Side-chain substitutions in a minibinder against a DjlA domain protein

The target was a co-chaperone DjlA N-terminal domain-containing protein from Pseudomonadota.

Target sequence: MLDLATAQLGLNHIQCIVRALHDLANTDGLHATEEAMIQGFYALCRDDAHAPISYDELVREPFDPAQAAEVFDAPASKAALLHSCLLLAYADGVCSAAERARIATLARALGVSDADLAVLEEQVRDHLIQQIAHIENVDALRDVARELGERS

Starting binder sequence: NPESLEEFISKNIKEIVKYIKKNKGLTPLEVLHIYFILYRIVESMSEEEAIEFLKEFIKAIKQ

The two are predicted to dock like this:
Amino acid sequence: MLDLATAQLGLNHIQCIVRALHDLANTDGLHATEEAMIQGFYALCRDDAHAPISYDELVREPFDPAQAAEVFDAPASKAALLHSCLLLAYADGVCSAAERARIATLARALGVSDADLAVLEEQVRDHLIQQIAHIENVDALRDVARELGERS
Amino acid sequence: NPESLEEFISKNIKEIVKYIKKNKGLTPLEVLHIYFILYRIVESMSEEEAIEFLKEFIKAIKQ
């Protein structure tokens, strides 16, 4: 995730990502699990930034790809937004045609070529395959937990 | 009760990510990624397995 690690995302970017994910999650009917994930993500980021706007207030406004293009003006931040959307779209292992179309529309608004989007999609899919293999191996899950919790 | 289980799952996943974020300094995308992984793991399990997994995961990260 080197490209994602170099993205410098402020509160403005995070709030736009949340709206984009919520809009995408509603494409095929909102699943409670997807919304819980998006809400949890925002709650943690909101606490750090002391943001006054709640999740419910934030997602009342429609998502507009053109407005996103004004906020996400650097290649790394554009990649971060598209990666987030692709990650959600592949949440159940399959990206629907409707979700793919929405992500493609967003990519075009961001000025991201079809070729660059295909590379990002391949990267997300490769990560998901690795994660599924870890999920099926309890010892690997414990190793991941130790690595994620490692710090003092 | 699906809503009761959902609340348990949501609360424990949030606790896990919050602890990791506090101890490792996660970027926003790393937070989203960890949420995604944990929800997928829990959804692949029975209710009993998910409860045990989340308890074991919390124990492992806090050591």

All structures, and all judgments of whether a change strengthened, weakened or preserved binding, came from computation rather than measurement.

The first variant was L32R+R40N. In the binder's second helix, L32 lay against target F41, S84 and L87, while R40 hydrogen-bonded to the backbone of target Y90 and A91 and touched I132. Predicted affinity decreased, and the starting design remained the running best. The complex could not be modelled reliably. Placing a charge in leucine's largely nonpolar site was a plausible cause, although the shorter side chain at 40 may have contributed.

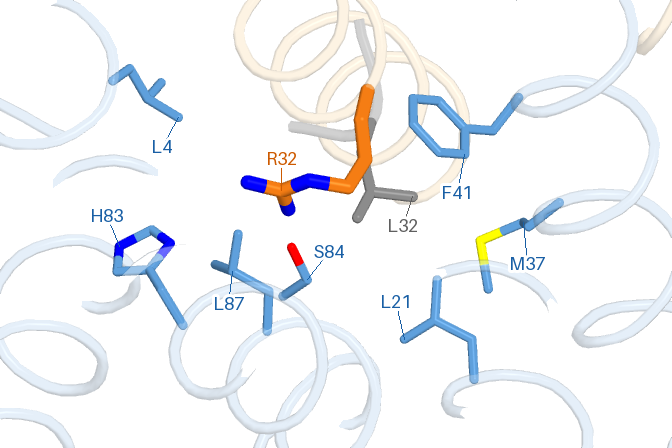
L32R near target F41, S84 and L87, with the old side chain gray, the new one orange and target residues blue. Dashes in these pictures mark polar contacts in a single prediction; only those that persist from model to model count as bonds in the text.

E6G removed a first-helix glutamate that only grazed target A32. The substitution was predicted to be neutral and was not kept. Glycine made no persistent contact, and the binder settled differently, losing contacts with target I132, L141 and A145. The glutamate apparently contributed little.

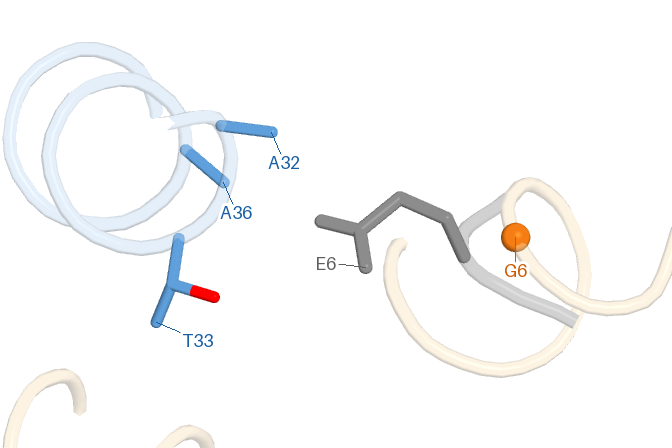
E6G beside target A32, T33 and A36.

In E43D+F53L, the second-helix glutamate had hydrogen-bonded to target T33, and the third-helix phenylalanine had brushed target L141. Predicted affinity was essentially unchanged, and neither substitution was retained. The shorter aspartate lost the hydrogen bond, while leucine lay against target L141 and R142. The loss and gain may have cancelled, or both may have been minor.

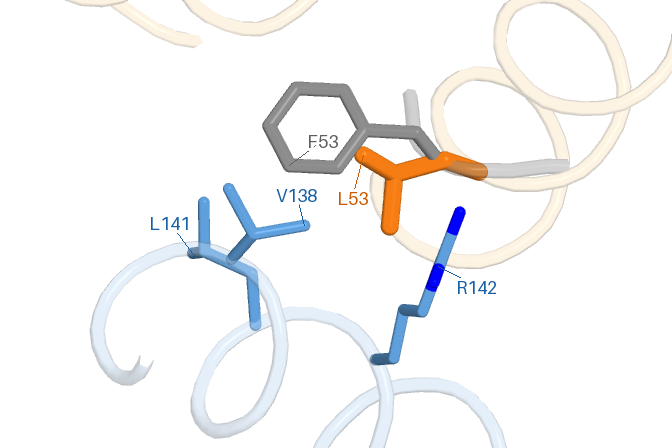
F53L with target V138, L141 and R142.

I61V trimmed a residue near the end of the third helix that rested on target G149. It was computed to be neutral and was set aside. Valine had no lasting contact, and binder R40 no longer touched target I132, so neither interaction seemed essential.

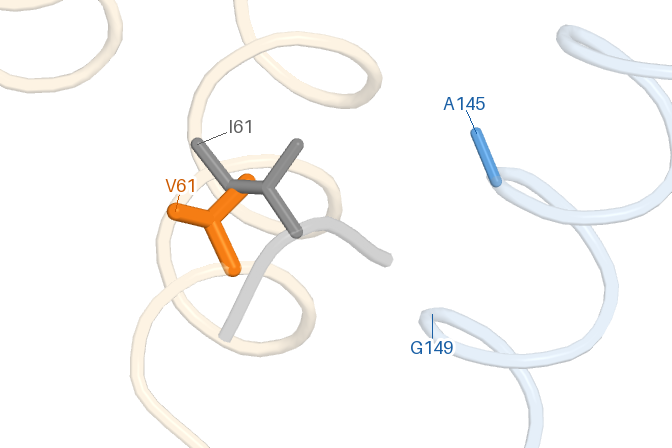
I61V opposite target A145 and G149.

E6W+R40I replaced the glutamate near target A32 and the arginine bonded to the backbone of target Y90 and A91. Predicted affinity held about level, leaving the running best unchanged. Tryptophan reached target T33, isoleucine lightly touched A91 and L128, and binder K24 gained a hydrogen bond to the backbone of target G149. The arginine's bonds thus appeared dispensable or replaceable, which cast more suspicion on L32R in the first variant.

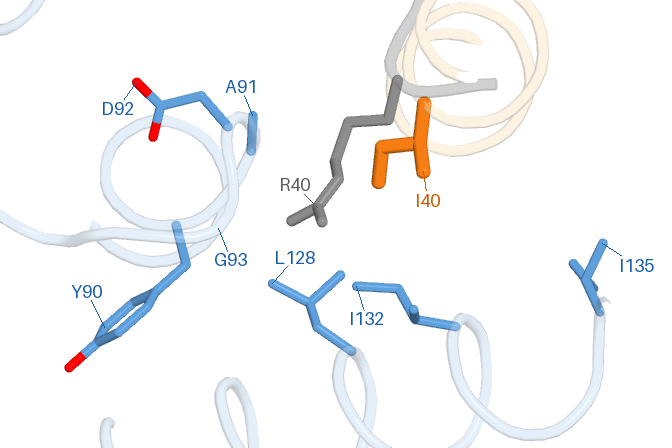
R40I among target Y90, A91, L128 and I132.

K24Y+H33E altered a first-helix lysine lying against target R151 and a second-helix histidine lying against target L87. The pair was predicted to be beneficial and became the running best. Y24 made only glancing contact with target L148, but E33 hydrogen-bonded to target H83, and binder F57 came against target L141. A carboxylate is a good partner for a histidine donor, and removing a lysine from beside an arginine may have eased repulsion. Their contributions could not be separated.

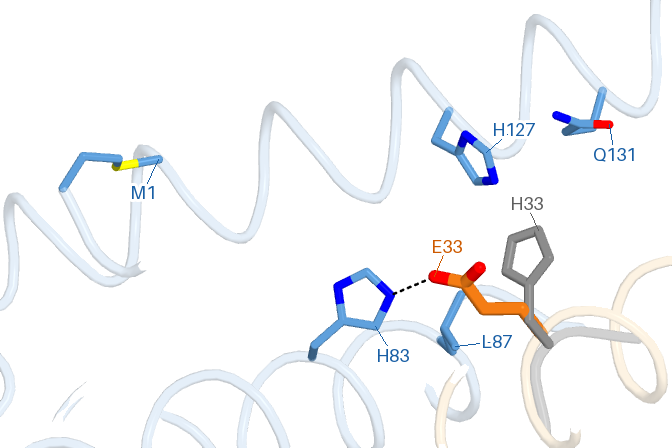
H33E with target H83, L87 and H127.

Y39H+I61V came next. Second-helix Y39 covered target T33, A36 and M37, whereas I61 by then had no persistent contact. Predicted affinity decreased, and the pair was dropped. Histidine kept only M37 and V61 skimmed target G149; binder Y35 lost target F41, though V31 gained target L44. Since I61V alone had been neutral earlier, the likelier cause was the smaller, more polar ring at 39 covering less of its patch.

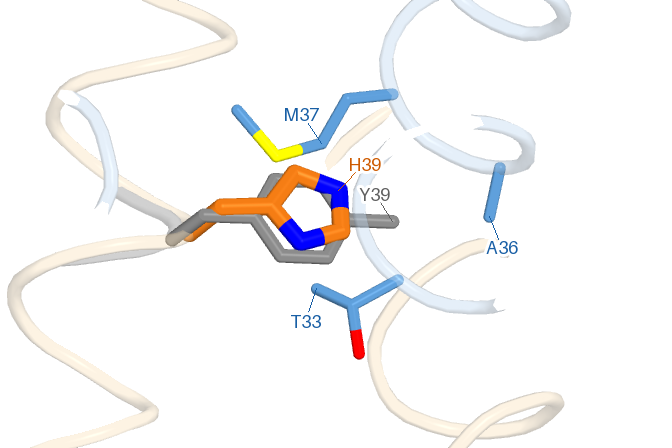
Y39H against target T33, A36 and M37.

L32A+E43N changed the leucine seated among target L21, F41, S84 and L87 and the glutamate bonded to target T33. The combination was computed to be strongly unfavorable and was discarded. No dependable binding mode emerged. Because an earlier variant had tolerated losing the T33 bond, suspicion fell mainly on alanine, which would leave the leucine's hydrophobic site underfilled.

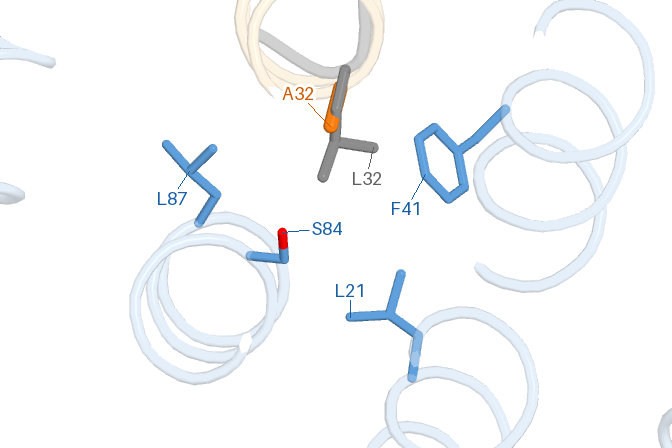
L32A amid target L21, F41, S84 and L87.

In F36M+I61R, the second-helix phenylalanine had touched target M37, L87 and L88, and the isoleucine had no regular partner. Predicted affinity stayed about the same, and the variant was not adopted. The binder moved somewhat, with methionine keeping those contacts and adding target A91, while R61 remained unengaged. This nonpolar site evidently did not require an aromatic ring.

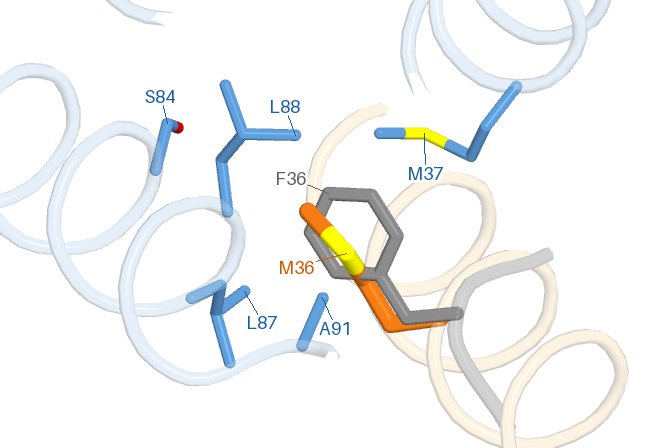
M36 and the F36 it replaced, near target M37, L87, L88 and A91.

Y35I+F57Y involved separate patches. Second-helix Y35 lay across target M37, G40, F41 and L44 and hydrogen-bonded to the G40 backbone, while third-helix F57 touched target L141. Predicted affinity increased greatly, making this the running best. Isoleucine kept M37 and F41 without the hydrogen bond, and Y57 spread over target V138, L141 and R142. A compact aliphatic group may have seated the second helix better, or the new tyrosine may have improved the third helix's fit. Neither was tested alone.

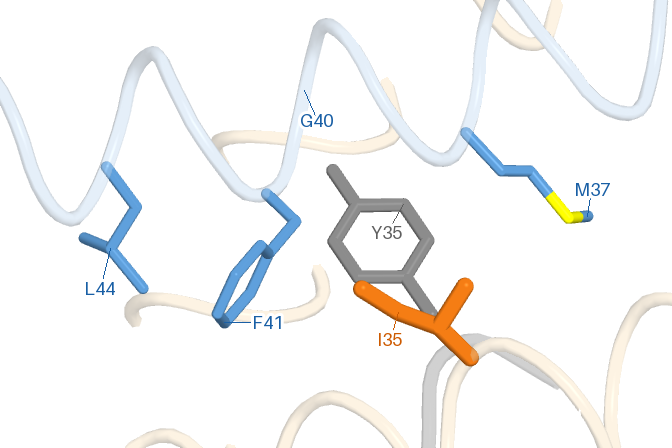
Y35I facing target M37, G40, F41 and L44.

F36V shrank a side chain that now contacted target L21, L87, L88 and A91. The substitution was computed to be favorable and was carried forward. Valine retained only L87 and A91, and binder L26 and F53 lost target L148 and V138, respectively, but binder L29 gained target H83 and S84. As methionine had been about neutral here in a paired variant, the benefit may have come from reduced bulk letting the helix settle more comfortably.

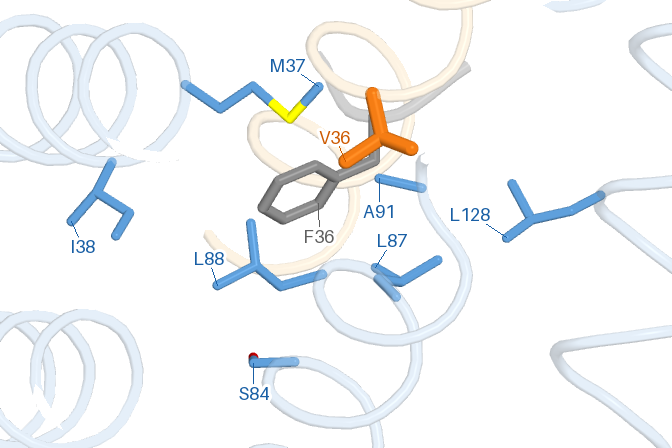
F36V beside target L87, L88 and A91.

I37P+Y57L replaced a second-helix isoleucine touching target Q131 and the tyrosine, which by then rested on target L141 alone. The pair was predicted to be neutral and was not kept. Proline contacted target L128, Q131 and I135, and leucine preserved the L141 contact. Binder E33 exchanged its side-chain bond to target H127 for a backbone one and also bonded to H83. Proline usually strains a helix, so its added contacts may have offset a cost, while position 57 seemed not to need tyrosine.

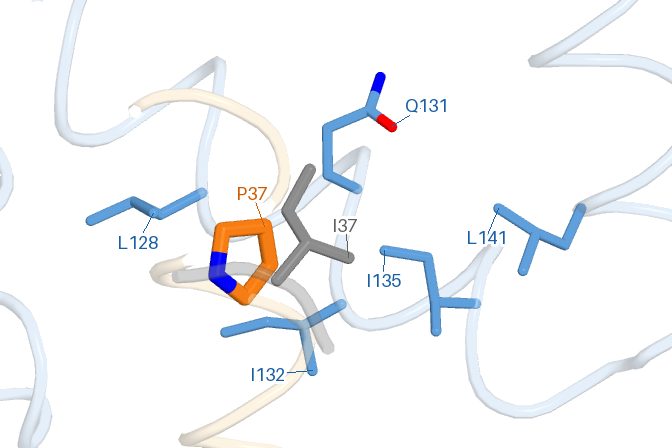
I37P with target L128, Q131 and I135.

A60R+I61V changed neighboring third-helix residues, neither of which consistently touched the target. Predicted affinity decreased sharply, and the running best stood. The binder was repositioned, with R60 grazing target H134, V61 unengaged, and binder E49 forming a salt bridge to target R142. The earlier neutrality of I61V pointed toward the bulky, charged arginine, although the contacts did not explain so large a loss.

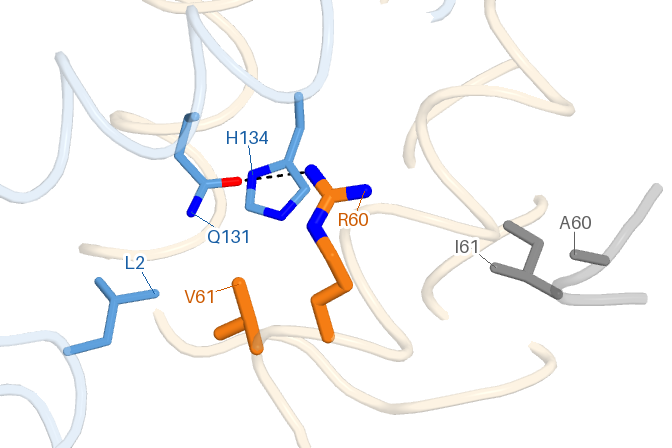
A60R+I61V near target L2, Q131 and H134, with the old binder superimposed on the new pose.

In P28F+I61Y, the proline at the start of the second helix had nestled among target L9, I14, F41 and C45, and the isoleucine had been free of lasting contacts. The variant was predicted to be strongly deleterious and was rejected. Its placement on the target was too uncertain to interpret. Position 61 had tolerated valine and arginine, so the likelier problem was a phenyl ring too large for the proline's recess.

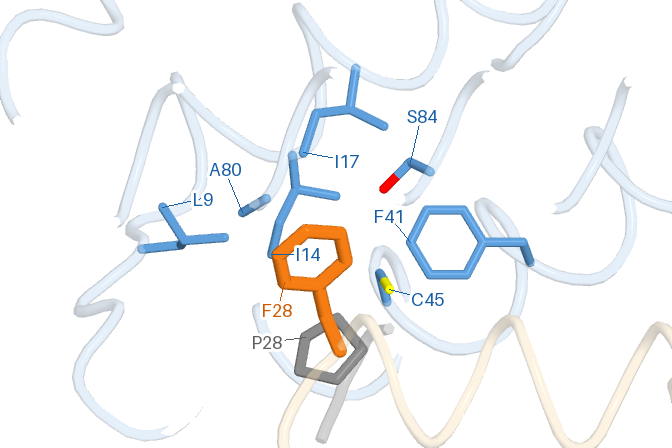
P28F among target L9, I14, F41 and C45.

L29Q+E56M exchanged a second-helix leucine touching target L4, H83 and S84 and a third-helix glutamate with no regular partner. Predicted affinity fell steeply, and neither substitution was retained. Glutamine touched target L9 and A80 and hydrogen-bonded to S84 and the A80 backbone, while M56 stayed unengaged. The binder moved, and its R40 lost target I132. The new bonds probably failed to repay the cost of stripping water from an amide and giving up leucine's nonpolar contacts.

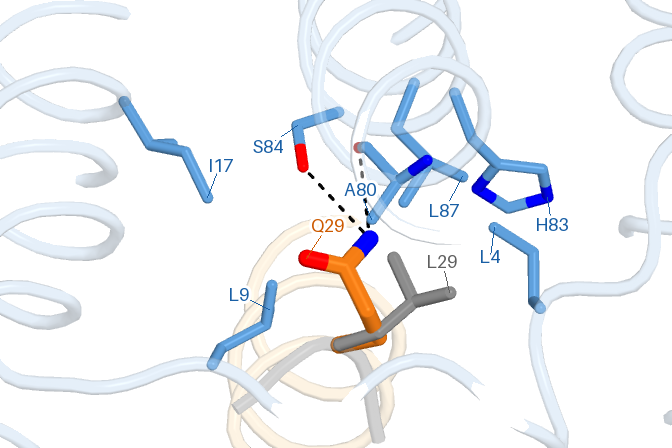
L29Q near target L4, L9, A80 and S84.

L29V changed that same leucine alone, beside target L4, H83 and S84. It was computed to be neutral, so leucine stayed. Valine touched target A80 and H83, suggesting that nonpolar character mattered more here than exact length.

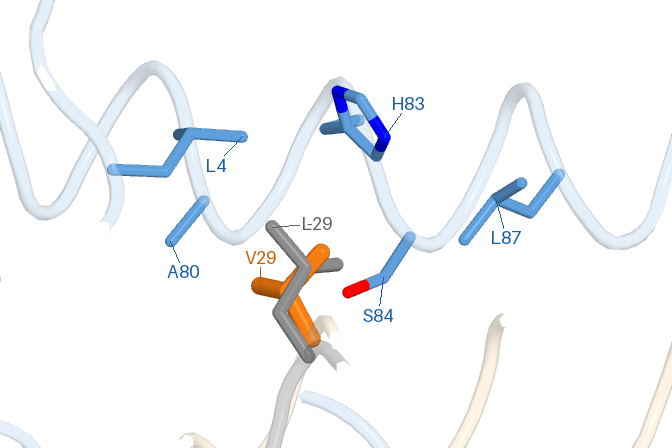
L29V with target L4, A80, H83 and S84.

P28A+I41D replaced the proline enclosed by target L9, I14, F41 and C45 and a second-helix isoleucine lying against target I135. The pair was computed to be highly unfavorable and was dropped. In an altered binding position, alanine kept only F41 and aspartate scarcely reached target I132. Either an underfilled recess or a charge against nonpolar surface could have accounted for the loss.

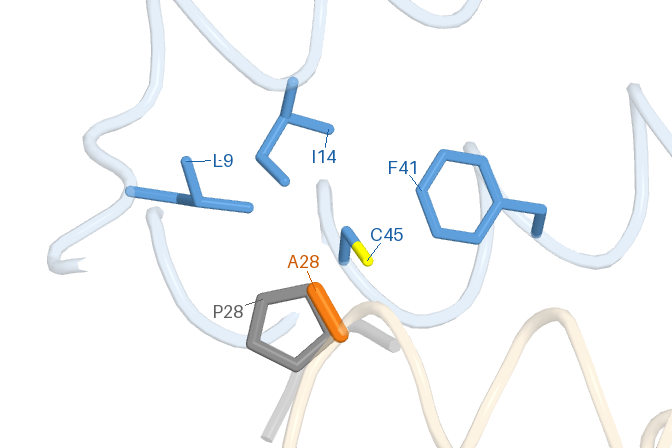
P28A facing target L9, I14, F41 and C45.

L29E+L38Y changed the leucine beside target L4, H83 and S84 and another second-helix leucine that had no consistent target contact. Predicted affinity decreased markedly, and the variant was discarded. Glutamate lay against target L4, A80 and H83, and Y38 found no partner. As the binder rearranged, its K18 and I37 lost target L44 and Q131, respectively, while I35 and F53 gained target L44 and I135. Together with the glutamine and valine variants, this suggested that position 29 disfavored polar groups, although tyrosine might also have disturbed the binder's own packing.

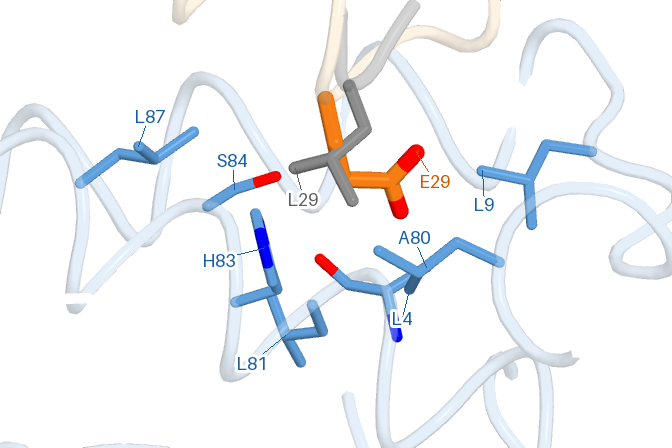
L29E beside target L4, A80 and H83.

E30R+E56R reversed charges on the second and third helices, where neither glutamate had a lasting target contact. Predicted affinity was about unchanged, and the pair was not adopted. R30 reached target R151 and S152, and R56 touched target V138. Binder G25 gained a backbone hydrogen bond to target S152, and A60 met target L141. These additions were probably too peripheral to count for much.

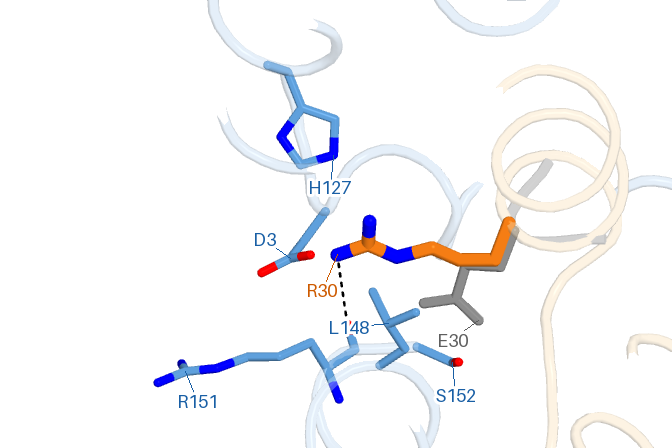
E30R with target L148, R151 and S152.

The best design overall was therefore K24Y+H33E+Y35I+F36V+F57Y. Its predicted affinity was far above that of the starting design, and its interface was modelled with confidence.

Final binder sequence: NPESLEEFISKNIKEIVKYIKKNYGLTPLEVLEIIVILYRIVESMSEEEAIEFLKEYIKAIKQ

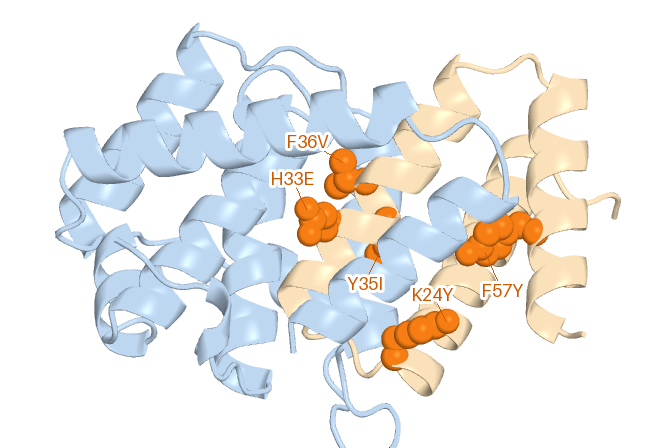
The final complex, with the target pale blue, the binder pale orange and side chains that differ from the start as orange spheres.

The predictions favored an interface carried by the binder's second helix, with closely fitting nonpolar side chains. They favored proline at 28 in the recess formed by target L9, I14, F41 and C45, leucine or valine at 29 near target H83, and leucine at 32 against target L21, F41, S84 and L87. Further along, the preferred design had isoleucine at 35 on target M37 and F41, a small valine at 36 on target L87 and A91, tyrosine at 39 over target T33, A36 and M37, and isoleucine at 41 on target I135. Glutamate at 33 suited target H83 or H127, and tyrosine or leucine at 57 served against target L141. Binder K14, V17 and K18 flanked target L44 but were never varied.

The predictions argued against polar or charged groups at 29, 32 and 41, against resizing 28 or shrinking 32 or 39, and against arginine at 60, though each of these inferences rested on paired substitutions. Positions 6, 30, 56 and 61 appeared permissive, and the hydrogen bonds from 40 and 43 appeared replaceable. Fit within the central hydrophobic surface seemed to matter more to predicted affinity than extra contacts around its edge.